# Side-chain replacements in a nanobody directed at CutA

The site on the divalent-cation tolerance protein CutA, from Pseudomonadota, posed a mixed chemical problem. Aromatic rings lay among acidic side chains on its strands, beside loops and helices that offered both nonpolar surface and polar backbone groups. A binder had to cover the nonpolar parts while compensating the polar groups for the water it displaced. All structures and binding effects described here were inferred by computation, and none was measured.

Target sequence: MVEEADEPVFIYTTFATREAAAQVGGQLVEERVAACVNIYPGMVSIYSWEGTLEQAEEVGMLVKTRRARAEEAVAALERLHPYDTPAVLVIPTSGGSDNYRRWIKAMTEPAAEPPAAMEPGSESGPDGP

Starting nanobody (VHH) sequence: QVQLVESGGGLVQAGGSLRLSCAASGFTFSTAYMAWYRQAPGKQRELVAAITSRDGIIYADFVKGRFTISRGNAKNTVYLQMNSLSVEDTAVYYCATSSPRRNRPDETYWGQGTQVTVSS

Modelled complex:
């Protein structure tokens, strides 16, 4: 059973290009506010701008994190995002694979620097996404 | 009309430094997304560094630690300080902006580029 603070959430956002999504998404993972990001090119956005219906190609991004880190991830997205007012929406989950949820928690804990001790062996980390 | 004019490129020996400048006009500079891209011959244009409307800074992995992006709002200019240059940094460097007209996807506007050549 996973505690409420550790329950996964998705954060949905969009970018004009795949490159921008990859750079911002990579930074979120490096800051450990996200366990991973999934990037979906080929999206068409349709919206009204000054009374005119317009459309553009965009890239969707789904950020996988846990509830305890969601506010920090949203703040980082707003800071790093190329848009002035980007779409950044938190989507809760109602459950999931225990192993995957534990992996998300492990990847979104503050960076735990191993002690500087010189140990002969180290244990393997958890499996990736 | 958005205009971006790069300067500061040139020939430099490996290990050296250059400072690129991009003078901007035709939009509200102080809150604009500003970026540097580069394109080497036969390669795709790639992001080097960006500074966002909220002063978030992004660097591509290949330039982390060597380059610094900054902006001078009084001069409507974005800068790229490039240190510890290597031959792999040889490329045309482009200034870019996305000048959003509120909350919609925007077009990317490009400068003409400035050549950086790093000799071994």

Residues were numbered sequentially along each chain, without an antibody numbering scheme. In the starting model, Y33 in the binder's first binding loop (CDR1) rested on target P82. In CDR2, T52 and R54 hydrogen-bonded to the target backbone at R79 and D84, respectively, and I58 lay against target Q23 and L80. CDR3 residues 101 to 105 met target Y47, W49, E54, Y83 and T85. From the framework, L47 touched target Q23, and K64 formed a salt bridge with target E30.

A script chose the replacements and applied them to the working design, the best binder found up to that point.

## Trial 1

Replacing R with K at position 101 in CDR3 was predicted to leave the stability of the complex about the same. The arginine had rested against target W49, whereas the lysine only grazed it. The positive charge was conserved, which may have mattered more than the reduced contact with the ring. The starting sequence remained the working design.

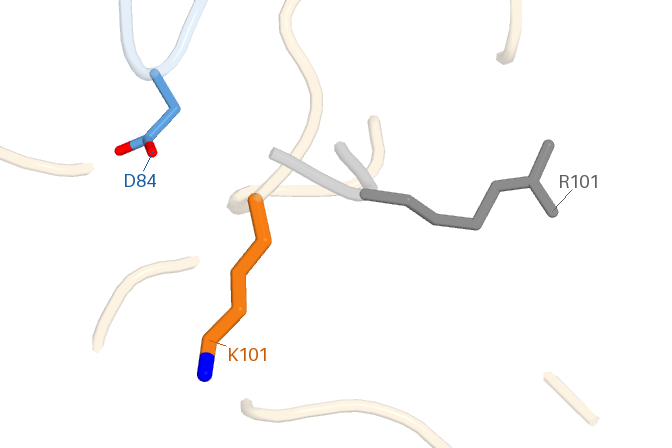
R to K at position 101 near target D84, with the old binder laid onto the new pose, the old side chain in gray, the new one in orange and the target in blue. Throughout, dashed lines are the polar contacts of just the one model drawn; the text follows the consensus of the predictions, so the two can differ.

## Trial 2

Three replacements, Y to V at position 33, R to N at position 101 and R to L at position 104, were together predicted to destabilize the complex. Beforehand, binder Y33 had covered target P82, R101 had leaned on target W49, and R104 had formed a hydrogen bond to target Y47 and a salt bridge to target E54. The variant could not be placed reliably and was dropped. Removing an aromatic ring and two positive charges offered several possible causes, which this trial could not separate.

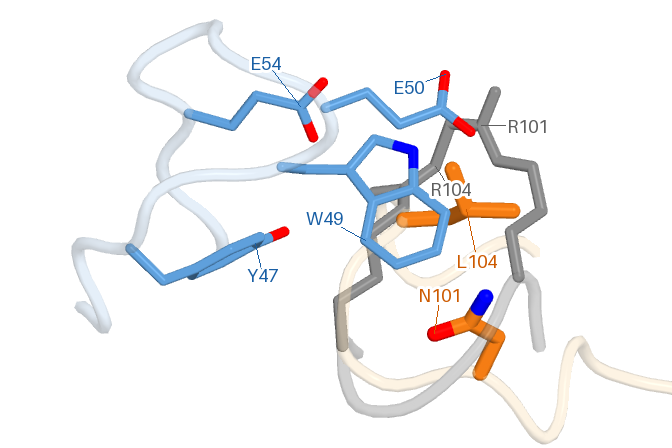
R to L at position 104 and R to N at position 101, with the variant laid onto the earlier design's pose beside target Y47, W49, E50 and E54.

## Trial 3

T to M at position 52 in CDR2 was predicted to destabilize the complex severely. Threonine had hydrogen-bonded to the backbone of target R79 while touching target L80, and no dependable binding geometry emerged with methionine. The longer side chain lacks a hydroxyl, so it probably gave up the bond and crowded a close-fitting spot. Threonine was retained.

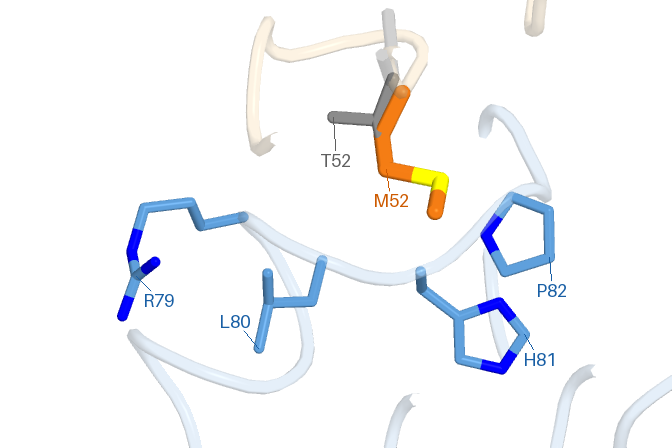
T to M at position 52, with target R79, L80, H81 and P82.

## Trial 4

Three replacements, I to K at position 57, R to K at position 101 and R to P at position 102, were together predicted to stabilize the complex. Binder residue 57 only brushed target L80 before and after. Residues 101 and 102 both stayed against target W49, but K101 added a salt bridge to target E54, and the backbone at P102 gained hydrogen bonds with the backbone of target D84 and T85.

Proline restricts the chain and may have held its own carbonyl in position to accept those bonds. No single replacement could be credited, although the lysine at 101 had made little difference alone in trial 1. All three entered the working design.

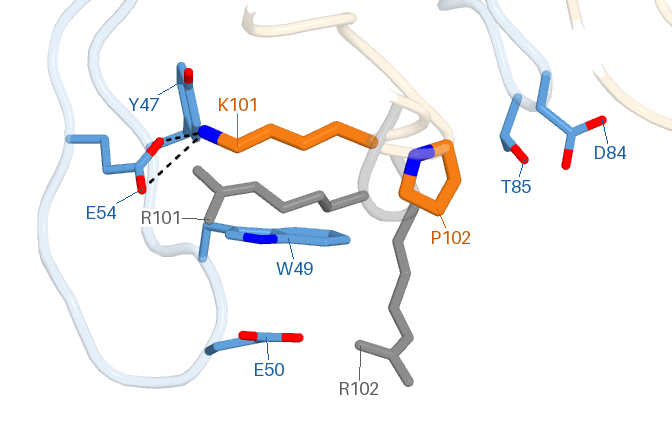
R to P at position 102 and R to K at position 101, with target Y47, W49, E50, E54, D84 and T85.

## Trial 5

R to F at position 104 was predicted to stabilize the complex. In the working design, this arginine lay against target Y47 and E58 and no longer had its original salt bridge. Phenylalanine settled against target S45 and Y47, suggesting that a flat, nonpolar ring suited this strand surface better than a flexible cation. Elsewhere, binder T31 gained contact with target D84, while binder P105 left target Y83. F104 was carried forward.

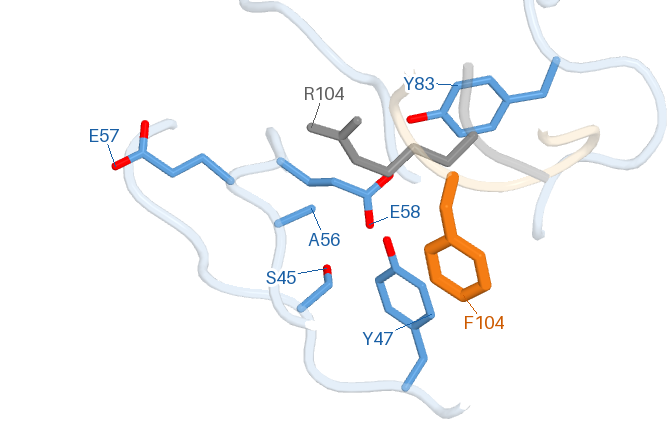
R to F at position 104, with target S45, Y47, A56, E57, E58 and Y83.

## Trial 6

Exchanging F for V at position 104 was predicted to destabilize the complex. Valine still reached target Y47 but not S45. Binder K101 also lost a hydrogen bond that it made to target Y47 in the working design, while binder R54 gained one to the backbone of target E78. The small, branched side chain probably covered too little of the surface around the tyrosine, and phenylalanine stayed.

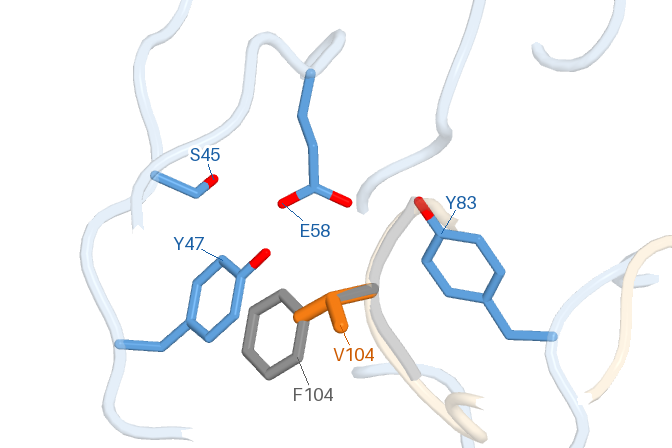
F to V at position 104, with target S45, Y47, E58 and Y83.

## Trial 7

G to D at position 56 in CDR2 was predicted to destabilize the complex greatly. Glycine had made only glancing contact with target R79 and L80, and the aspartate variant had no trustworthy modelled arrangement. An acid near an arginine might have seemed attractive, but the position may have lacked room for a side chain or required a backbone shape that favors glycine. The replacement was discarded.

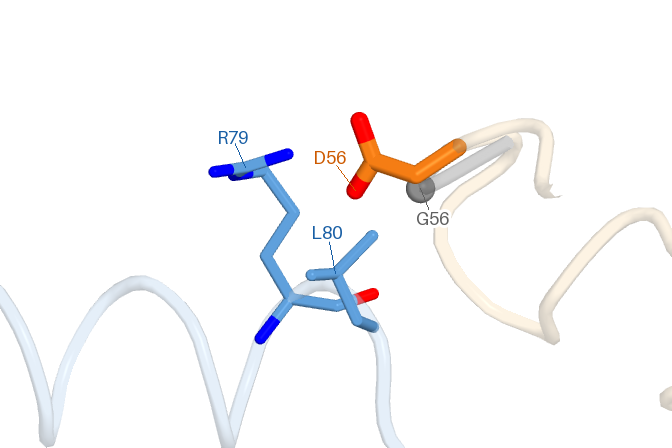
G to D at position 56, with target R79 and L80.

## Trial 8

With F to Y at position 104, the predicted stability of the complex was essentially unchanged. Tyrosine kept the contact with target Y47 and, like valine, lost the one with target S45. Since only valine carried a penalty, an aromatic ring against Y47 seemed more important than contact with the serine. The added hydroxyl brought no evident benefit, and the working design kept F104.

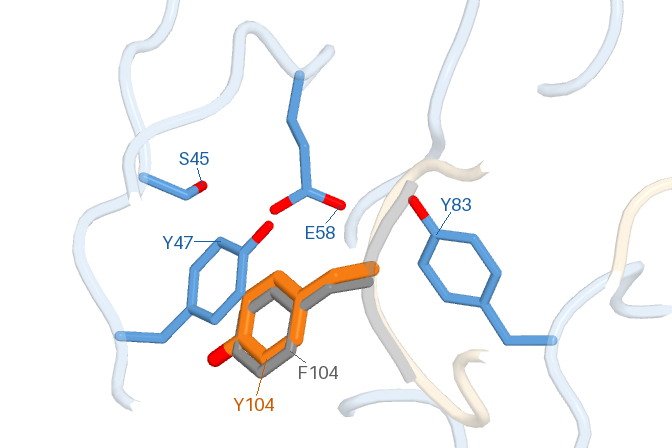
F to Y at position 104, with target S45, Y47, E58 and Y83.

## Trial 9

The combination of R to L at position 54, P to M at position 102 and F to R at position 104 was predicted to destabilize the complex strongly. Binder L54 still touched target R79 but no longer E78. M102 stayed on target W49 without the backbone bonds to D84 and T85, and R104 traded target S45 and Y47 for W49 and a salt bridge to E54.

Binder T31 and S53 also lost their interactions with target D84, and K101 lost its hydrogen bond to target Y47. The new salt bridge apparently could not offset such widespread losses, though each replacement's share was unresolved. None was kept.

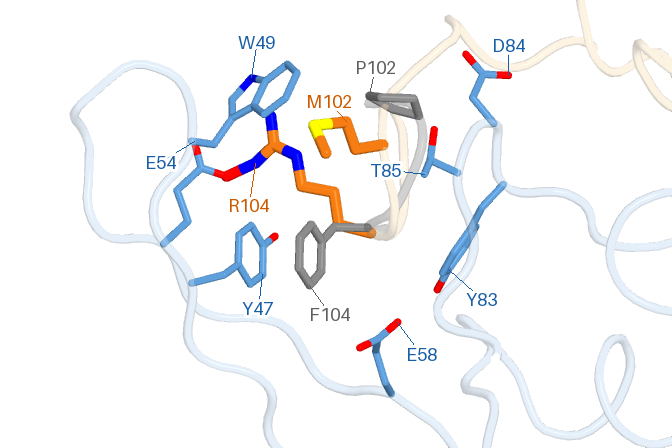
P to M at position 102 and F to R at position 104, with target Y47, W49, E54, E58, Y83, D84 and T85.

## Trial 10

G to S at position 56 was predicted to destabilize the complex by a wide margin. Where glycine had scarcely met the target, serine pressed against target R79 and hydrogen-bonded to its backbone, so the contacts did not explain the result. Both a small neutral residue and an acidic one had now fared badly, which pointed to a need for glycine itself, perhaps for the shape of the loop. G56 remained.

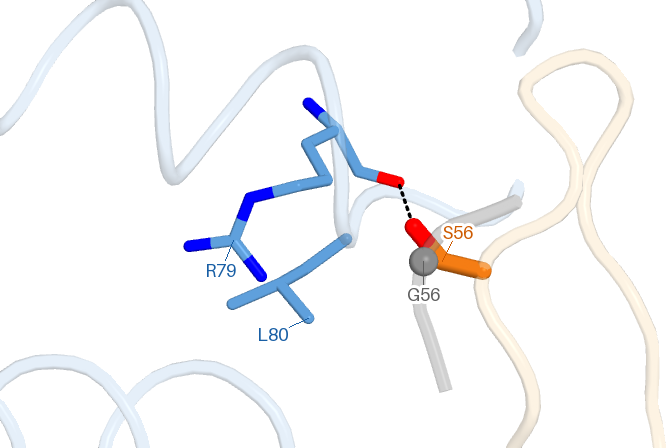
G to S at position 56, with target R79 and L80.

## Trial 11

Made together, K to N at position 101, P to R at position 102 and F to L at position 104 were predicted to destabilize the complex. Binder N101 lost the lysine's bonds to target Y47 and E54 and hardly reached W49. R102 touched target W49 and took over the salt bridge to E54, but lacked the backbone bonds to D84 and T85. L104 lay on target Y47 and W49 instead of S45 and Y47.

In addition, binder D61 came close to target E30, a potentially repulsive pairing of two acids. Any of these changes could have contributed, and the set was rejected.

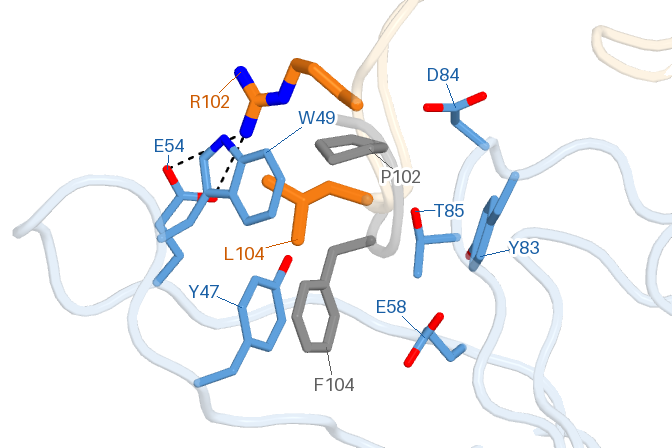
P to R at position 102 and F to L at position 104, with target Y47, W49, E54, E58, Y83, D84 and T85.

## Trial 12

G to N at position 56, K to A at position 101 and N to M at position 103 were jointly predicted to destabilize the complex severely. No reliable bound structure was obtained. Alanine could not reproduce the lysine's bonds to target Y47 and E54, and other departures from G56 had already been costly. The effect of replacing binder N103, which had rested on target T85, therefore remained unknown. The working design was unchanged.

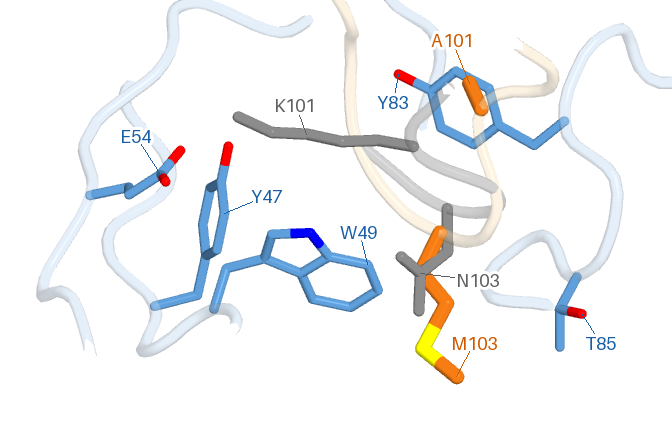
K to A at position 101 and N to M at position 103, with target Y47, W49, E54, Y83 and T85.

## Trial 13

K to Q at position 101 was predicted to destabilize the complex sharply. Glutamine preserved the hydrogen bond to target Y47 and the contact with W49, but met target E54 through a hydrogen bond in place of a salt bridge. Binder T31 also lost contact with target D84. Because the local partners were the same, the missing positive charge was the likeliest cause. Lysine was retained.

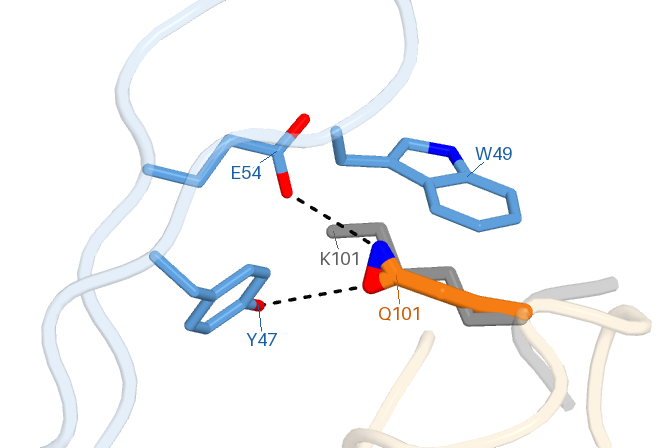
K to Q at position 101, with target Y47, W49 and E54.

## Trial 14

A charge reversal, K to D at position 101, was predicted to destabilize the complex greatly. Lysine had engaged target Y47, W49 and E54, whereas the variant could not be positioned with confidence. In the old arrangement, aspartate would have brought a negative charge near E54 and offered little hydrocarbon to lay against W49. The result fitted a preference for a long cation, and K101 stayed.

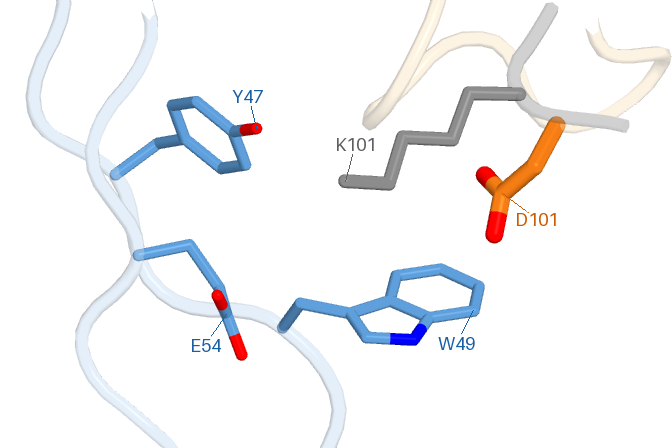
K to D at position 101, with target Y47, W49 and E54.

## Trial 15

S to G at position 99 in CDR3 was predicted to stabilize the complex. Neither residue made a lasting contact with the target, so the effect appeared indirect. Binder N103 gained a hydrogen bond to the backbone of target T85, while binder T31 lost its contact with target D84. Glycine may have let the loop settle into a better fit, although the contacts did not establish this. G99 joined the working design.

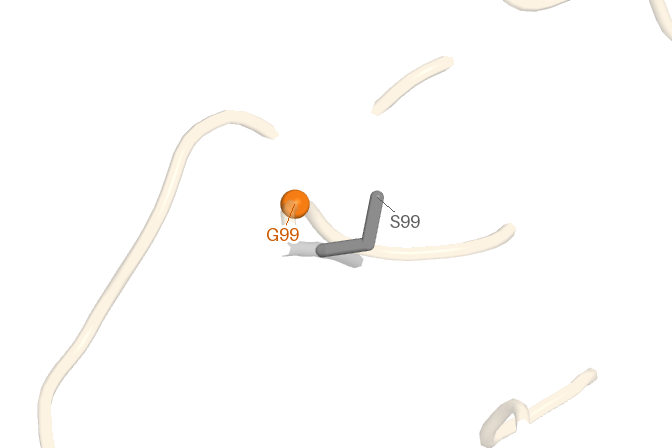
S to G at position 99, with no target residue close enough to be drawn.

## The final design

The best design came from trial 15 and carried I to K at position 57, S to G at 99, R to K at 101, R to P at 102 and R to F at 104. It was predicted to form a far more stable complex than the starting nanobody, and its interface was modelled with confidence.

Final sequence: QVQLVESGGGLVQAGGSLRLSCAASGFTFSTAYMAWYRQAPGKQRELVAAITSRDGKIYADFVKGRFTISRGNAKNTVYLQMNSLSVEDTAVYYCATSGPKPNFPDETYWGQGTQVTVSS

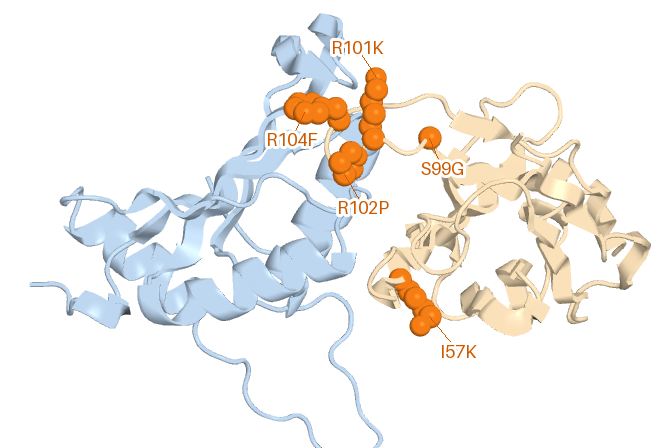
The whole final complex, with the target in pale blue, the binder in pale orange and the side chains that differ from the start as orange spheres.

## What this target wants from a binder

In CDR3, the predictions favored a long, positively charged side chain at 101, where lysine lay on target W49 and bonded to Y47 and E54. At 104 they favored an aromatic ring, phenylalanine or tyrosine, against target Y47. Proline at 102 accompanied backbone bonding to target D84 and T85, although it was never tested alone, and neither was lysine at 57. Glycine at 99 helped without a steady contact of its own. Binder N103 on target T85 and P105 on target A16, A56 and E58 completed this part of the interface.

In CDR2, the predictions favored keeping the small, hydrogen-bonding threonine at 52 and glycine at 56, both near target R79 and L80. Around them, binder S53 and R54 bonded to target D84, I58 covered target Q23 and L80, and Y33 of CDR1 rested on target P82, though no trial isolated their preferences. The changes to avoid, according to the predictions, were a bulky residue such as methionine at 52, even a small side chain at 56, a neutral or acidic residue at 101, and a small aliphatic residue at 104.